# Designing a Helical Minibinder Against a Surface Loop of Phospholipase A2

A protein loop that displays greasy side chains among charged ones poses a double problem. A binder must shield the nonpolar groups from water while leaving the nearby charges and backbone amides with suitable partners. The target here, phospholipase A2 from Varanus komodoensis, presents such a loop to a 64-residue helical minibinder. All structures and binding effects described below come from computation rather than measurement.

Target sequence: MESLGSFSPTLGSSAMSARNLLQFRNMIKCANPNSNPVVDYSDYGCYCGLGGKGTPVDELDTCCWTHDNCYHQAKRLPACRFLVDNPYTKSYKYSCSGKEITCTDDDDECALFICNCDRSAAICFAGAPYNKEYWKLDTSKYCK

Starting binder sequence: MTAEEKTKKQVALKKAGKYDEAYDIDIELAKYPKNIDFLASYYGFSEEEKKLLKKLAKEYLKEQ

Backbone model:
């Protein structure tokens, strides 16, 4: 396994910064207060958690695939090319009001982009059916 | 230039949209662990985040 600790990250990687983990988890709980993001989304399907390969197995897994691609896109932005501007350690500003998430950075293009990656994922997660059979899916067997 | 002076110049260049110039400074900062120690202090990173940043710096330099 060559890509453990890669920068293809959905939350739940044990190698990831506590800061990144906390801010995205809080955003997910804003959009769906009844969720337990660490348990529910850190090891699901082919893409929720460590990221991976294969075809996403359902709508929720597709949310995670899209989020992974959003982080890859962020790394290619001129504003995010810098060592301290990586999606796993970059703090951003947002507000939560009535399950509505607003990204509020106005001076930091990288923070705003990463915040919007996370916001889109949180909204996507809240609207997607949760299929318990894909929780802790055997990715070596089902994610080619 | 000290790590502090490089960091402040990089921040100003990024705000001005001069990303190529800021990137040249970023490469110089990433080369030495003492600069990473400074960056961690400057941005308020925990000890765990500092360790991650040093690991990322090694990968970052390989990609150049």
């Amino acid at each position: 396994m060559e890509s453990l600790g890669s920068f293809s990250p959905t939350l739940g990687s044990s190698a990831m910064s506590a800061r990144n983990l906390l801010q995205f988890r809080n955003m997910i709980k804003c959009a769906n207060p009844n969720s337990n993001p660490v348990v529910d989304y850190s090891d699901y399907g082919c893409y929720c958690g460590l990221g991976g390969k294969g075809t996403p197995v359902d709508e929720l897994d597709t949310c995670c695939w899209t989020h992974d691609n959003c982080y890859h896109q962020a790394k290619r932005l001129p504003a995010c090319r810098f060592l301290v501007d990586n999606p796993y350690t970059k703090s951003y500003k947002y507000s939560c009001s009535g399950k509505e998430i607003t990204c509020t950075d106005d001076d930091d293009e990288c923070a705003l982009f990463i915040c919007n990656c996370d916001r889109s994922a949180a909204i996507c997660f809240a609207g997607a059916p949760y299929n318990k059979e894909y929780w802790k899916l055997d990715t070596s067997k089902y994610c080619k | 230039m000290t790590a502090e002076e490089k960091t402040k110049k990089q921040v100003a260049l990024k705000k001005a949209g001069k990303y190529d110039e800021a990137y040249d400074i970023d490469i110089e900062l990433a080369k030495y662990p003492k600069n990473i120690d400074f960056l961690a202090s400057y941005y308020g990173f925990s000890e765990e985040e500092k360790k991650l940043l040093k690991k990322l710096a090694k990968e970052y330099l390989k990609e150049q």

In the starting model, the target's Phe82 lies among the binder's Lys14, Tyr19, Ala22, Tyr23 and Asp26, while target Leu83 and Val84 chiefly face helices 3 and 4. Binder Lys14, Asp20 and Glu49 form salt bridges with target Asp85, Arg81 and Arg19, respectively. Each candidate is made from, and compared with, the parent sequence, meaning the best design so far. Changes always refer to the binder.

## The surroundings of target Phe82 and Leu83

With Y19R, the predicted affinity of the binder for the target falls sharply. Tyr19, in helix 2, rests against target Pro78, Ala79 and Phe82, whereas the arginine candidate yields no reliable complex. A charged group is probably ill suited to this nonpolar patch.

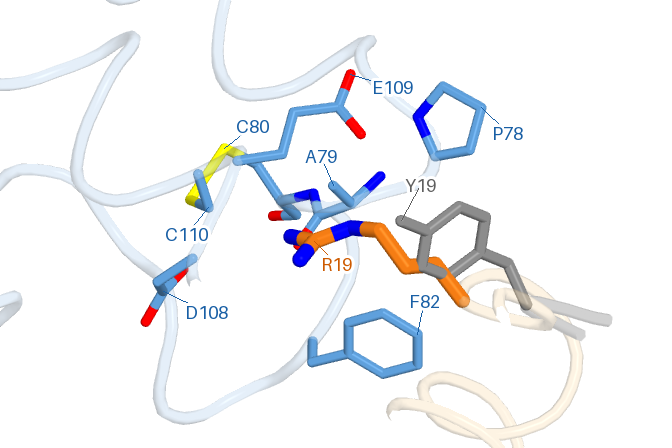
Y19R, overlaid on the parent pose near target Pro78, Ala79 and Phe82, with the old side chain gray, the new one orange and target residues blue. Dashes in these pictures mark polar contacts in a single prediction; the text counts only contacts that most of the models share.

Applied to the parent sequence, Y19L is predicted to be roughly binding-neutral. Leucine gives up target Pro78 and Ala79 but still touches Phe82, suggesting that nonpolar cover for that ring matters more than aromaticity. The parent keeps tyrosine.

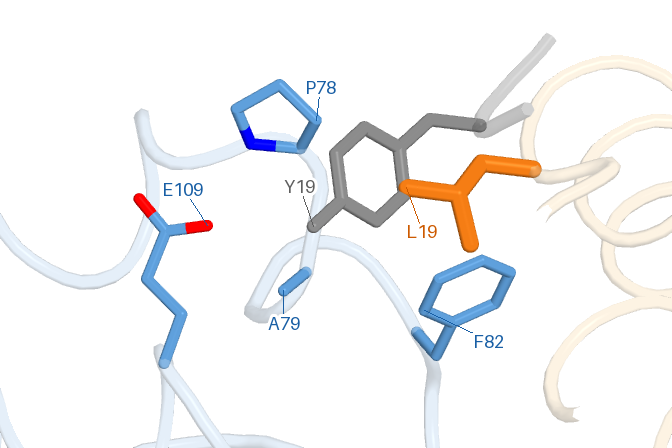
Y19L beside target Pro78, Ala79 and Phe82.

When A57Y is introduced, modelled binding declines steeply. Ala57 in helix 4 sits against target Leu83, and with tyrosine there the binder cannot be placed with confidence. A phenol ring may simply not fit where a methyl group does.

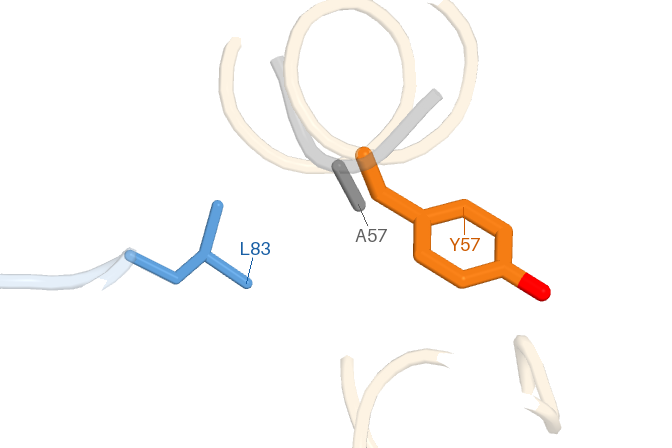
A57Y, overlaid on the parent pose near target Leu83.

By prediction, A30E is a large loss for binding. Ala30 in helix 2 only grazes target Leu83, yet glutamate leaves no dependable binding mode. The likely cost is crowding a longer, charged side chain against a hydrophobic one.

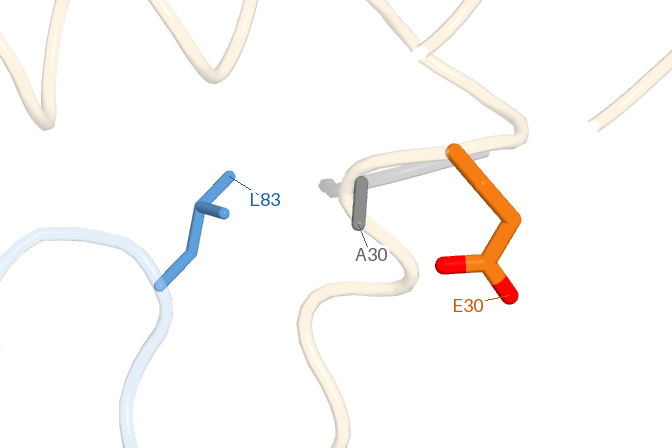
A30E, overlaid on the parent pose next to target Leu83.

When K14G + D26S is applied, association with the target should weaken greatly. Both original residues touch target Phe82; Lys14 in helix 1 also pairs with Asp85, and Asp26 in helix 2 hydrogen-bonds to the Leu83 backbone. No credible complex remains. Shortening both side chains plausibly removes these polar anchors, but their shares cannot be separated.

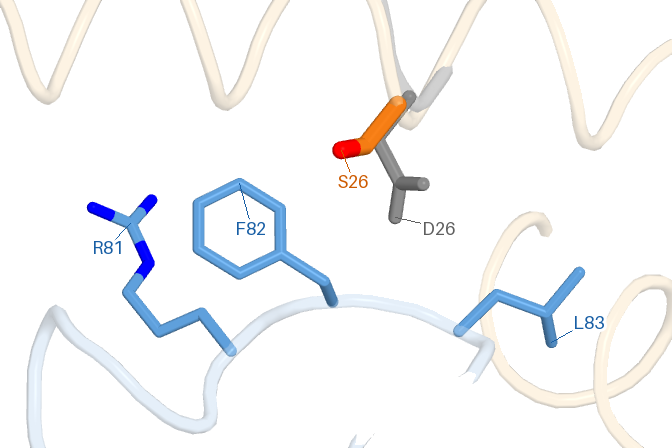
D26S from K14G + D26S, overlaid on the parent pose near target Arg81, Phe82 and Leu83.

With L56T, predicted affinity stays about where it was. Leu56 in helix 4 brushes target Leu83 and Asn86, while threonine settles against Leu83. Binder Asp26 also gains contact with Leu83 and Tyr60 bonds to the Phe82 backbone, but Leu53 loses Val84 and Ala57 loses Leu83. These exchanges seem to cancel, and the change is not kept.

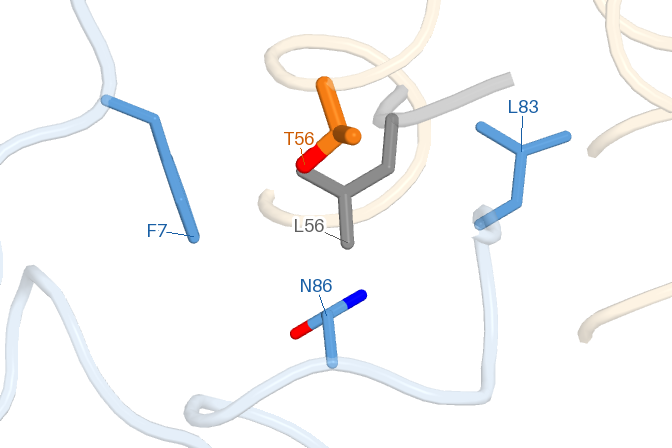
L56T with target Phe7, Leu83 and Asn86.

In the parent sequence, A22V is computed to disfavor binding strongly. Ala22 in helix 2 lies directly against target Phe82, and valine gives no trustworthy pose. Since both residues are nonpolar, shape is the probable cause: a branched side chain may occupy space the ring needs.

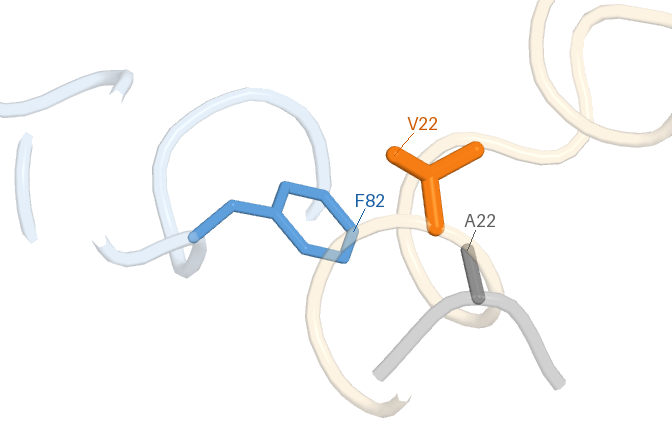
A22V, overlaid on the parent pose against target Phe82.

When D26L is introduced, predicted binding declines severely, and the model finds no convincing arrangement. Leucine might seem a natural neighbor for target Phe82, but it cannot reproduce the hydrogen bond from Asp26 to the Leu83 backbone. That bond plausibly holds the loop in register.

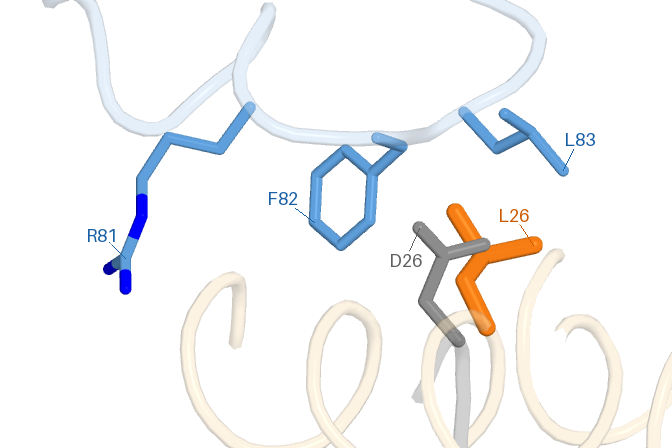
D26L, overlaid on the parent pose near target Arg81, Phe82 and Leu83.

## Helices 3 and 4 of the binder

In the model, L39G is a major loss for binding. Leu39 in helix 3 covers target Val84, and the glycine candidate has no well-defined complex. Glycine removes that nonpolar surface and may also loosen the helix.

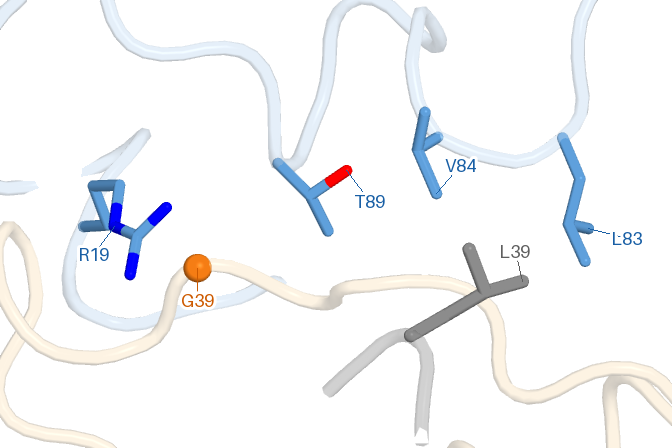
L39G, overlaid on the parent pose near target Leu83, Val84 and Thr89.

When K51Q + Y60Q is applied, association with the target should strengthen. Both positions lie in helix 4. Position 51 has no persistent target contact before or after, while Gln60 abandons the packing on Leu83 and the hydrogen bond to the Arg81 backbone that Tyr60 provided. Binder Leu53 and Ala57 also lose their packing on Leu83, but Asp26 gains it, and Glu48 now touches target Ser17 and bonds to the Ala18 backbone. Helix 4 may be reseating more favorably, though neither change can be credited alone. This candidate becomes the parent sequence.

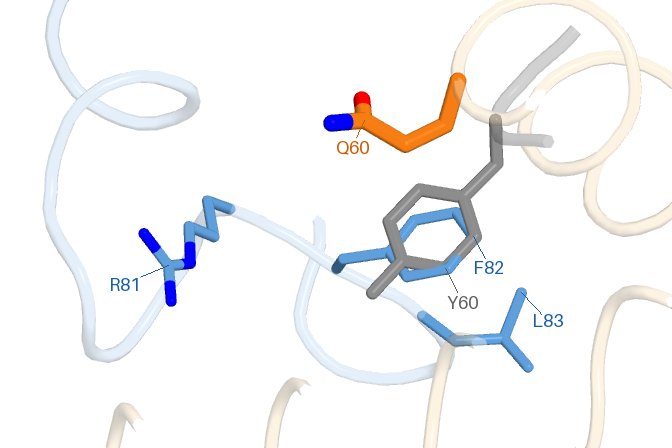
Y60Q from K51Q + Y60Q, with target Arg81, Phe82 and Leu83.

With L56A, predicted affinity falls. In the new parent, Leu56 lies against target Tyr88; alanine only skims Leu83, and the pose shifts. Binder Leu53 regains Leu83, but Glu48 loses Ser17 and Ala18, and Leu52 loses Thr89. Since threonine was tolerated in the earlier parent, this position may need some bulk rather than leucine specifically.

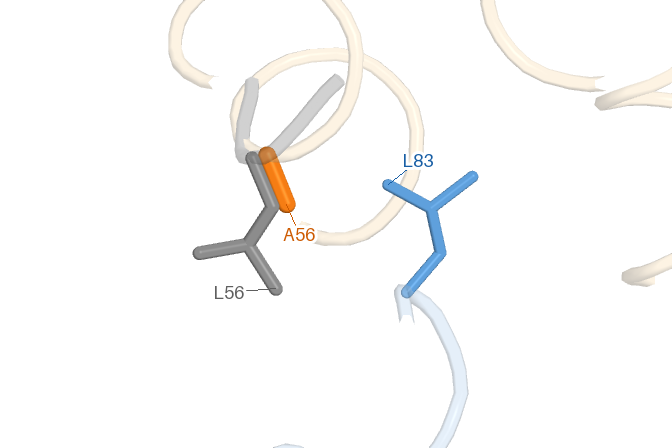
L56A near target Leu83, with the parent binder overlaid on the new pose.

Applied to the parent sequence, L39F + Y43P is expected to disfavor binding heavily. In helix 3, Leu39 now lightly touches target Leu83 and Val84, while Tyr43 packs against Val84. The candidate cannot be positioned reliably. Phenylalanine could crowd the loop, or proline could distort the helix while removing an aromatic contact.

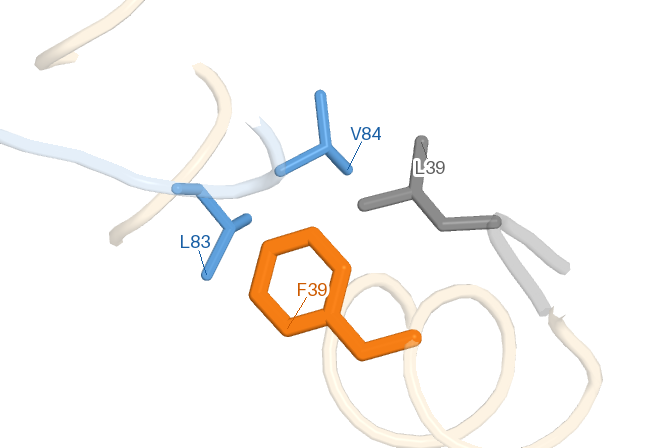
L39F from L39F + Y43P, overlaid on the parent pose near target Leu83 and Val84.

## The flanks near target Arg81 and Arg19

When D20P + E59I is introduced, computed binding declines sharply. Proline in helix 2 eliminates the salt bridge from Asp20 to target Arg81, while position 59 in helix 4 makes no lasting contact as either residue. The backbone of binder Gly44 gains a hydrogen bond to Arg19, but Glu48 loses Ser17 and Ala18, and Leu52 loses Thr89. The missing ion pair or a strained helix could be responsible, although E59I cannot be excluded.

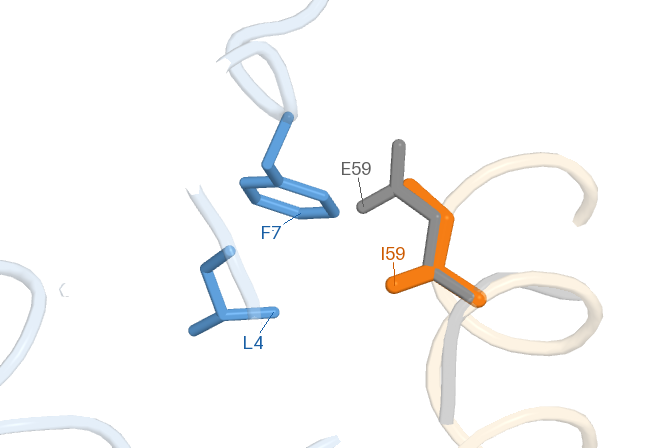
E59I from D20P + E59I near target Leu4 and Phe7, with the parent binder overlaid on the new pose.

The prediction for E49W + A57I is a large loss for binding. In helix 4, Glu49 touches target Ser17 and pairs with Arg19, whereas tryptophan lies against Met16 and Thr89. Ile57 presses on Leu83, which alanine scarcely reaches in this parent. Binder Glu48 and Leu52 both lose Ser17, and the bond to Ala18 disappears. The added nonpolar contact apparently fails to repay the lost polar interactions, or itself causes crowding.

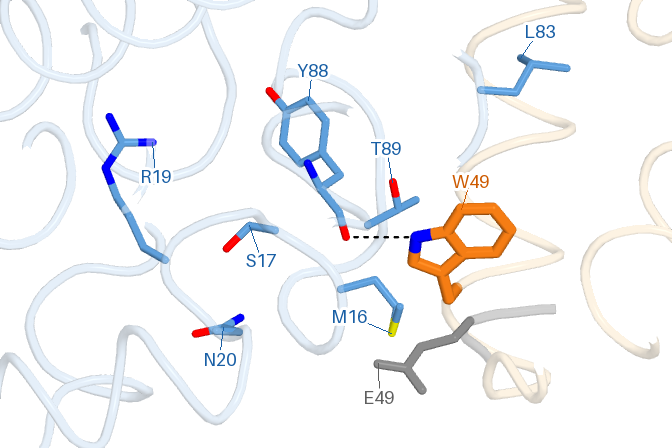
E49W from E49W + A57I, with target Met16, Ser17, Arg19 and Thr89.

When Y23E + A57W is applied, association with the target should weaken drastically. Tyr23 in helix 2 packs against target Arg81 and Phe82, and Ala57 lies just beside Leu83. No reliable complex emerges. Glutamate removes an aromatic surface, but the result with A57Y suggests that tryptophan alone might be enough to do the damage.

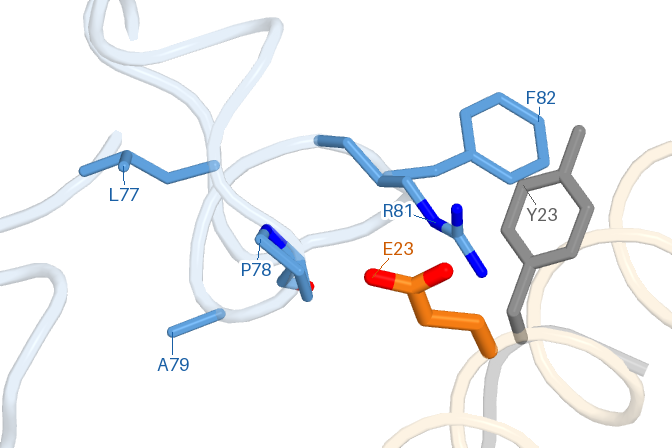
Y23E from Y23E + A57W, overlaid on the parent pose near target Arg81 and Phe82.

## The faces presented to target Phe82 and Val84

With Q10F, predicted affinity rises. Gln10 in helix 1 has no sustained target contact, whereas phenylalanine reaches both Phe82 and Val84. Binder Leu53 and Ala57 recover their packing on Leu83, although Leu56 leaves Tyr88. The new ring probably shields hydrophobic surface that was left partly uncovered. This candidate becomes the parent sequence.

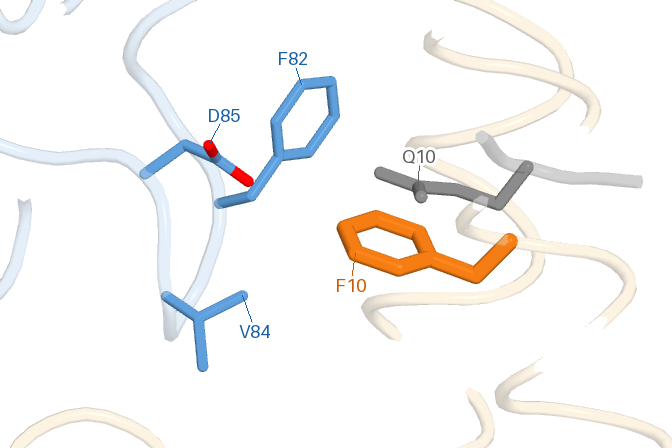
Q10F with target Phe82, Val84 and Asp85.

Applied to this parent, F10Y + L39E is predicted to disfavor binding strongly. Phe10 packs against target Phe82 and Val84, and Leu39 against Leu83 and Val84; with both replaced, no confident placement remains. Burying a carboxylate at position 39 seems the greater liability, but the tyrosine hydroxyl is not tested separately.

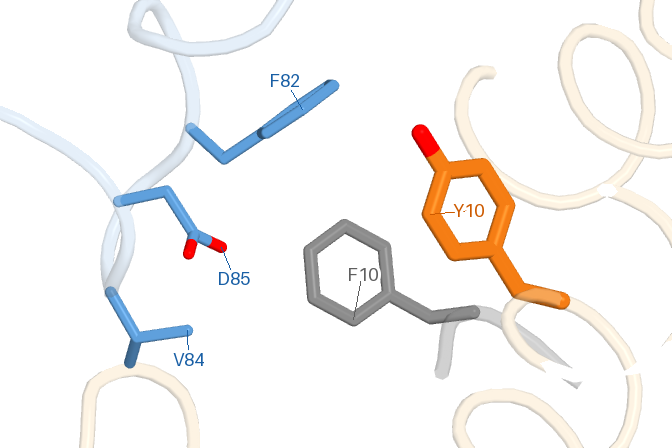
F10Y from F10Y + L39E, overlaid on the parent pose near target Phe82, Val84 and Asp85.

## The interface as a whole

The best design carries Q10F + K51Q + Y60Q. It is predicted to bind far better than the starting sequence, and its interface is modelled with confidence.

Final binder sequence: MTAEEKTKKFVALKKAGKYDEAYDIDIELAKYPKNIDFLASYYGFSEEEKQLLKKLAKEQLKEQ

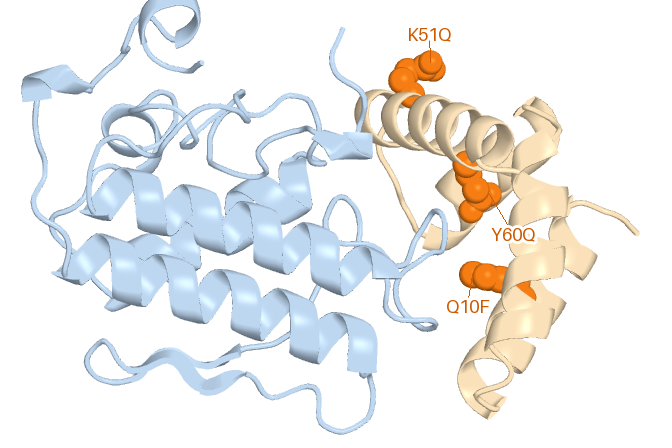
The final complex, with the target pale blue, the binder pale orange and the side chains changed by Q10F + K51Q + Y60Q as orange spheres.

The predictions favor a close nonpolar enclosure around target Phe82, Leu83 and Val84. On the binder, this means phenylalanine at position 10, tyrosine or leucine at 19, leucine at 39, and small residues at 22, 30 and 57. Tyr23, Tyr43, Phe45 and Leu53 complete the enclosure, though their individual contributions are not isolated. Position 56 appears to need more bulk than alanine, and glutamines at 51 and 60 are favored as a pair.

Among polar groups, the predictions support retaining Asp26 for its hydrogen bond to the target's Leu83 backbone. Lys14 and Glu49, which pair with target Asp85 and Arg19, also seem worth keeping, although each is changed only alongside another residue. The same caution applies to Asp20, whose salt bridge is not evident in the final model. The features to avoid are charges against the nonpolar patch, larger side chains where alanine fits closely, and probably glycine or proline in the contacting helices.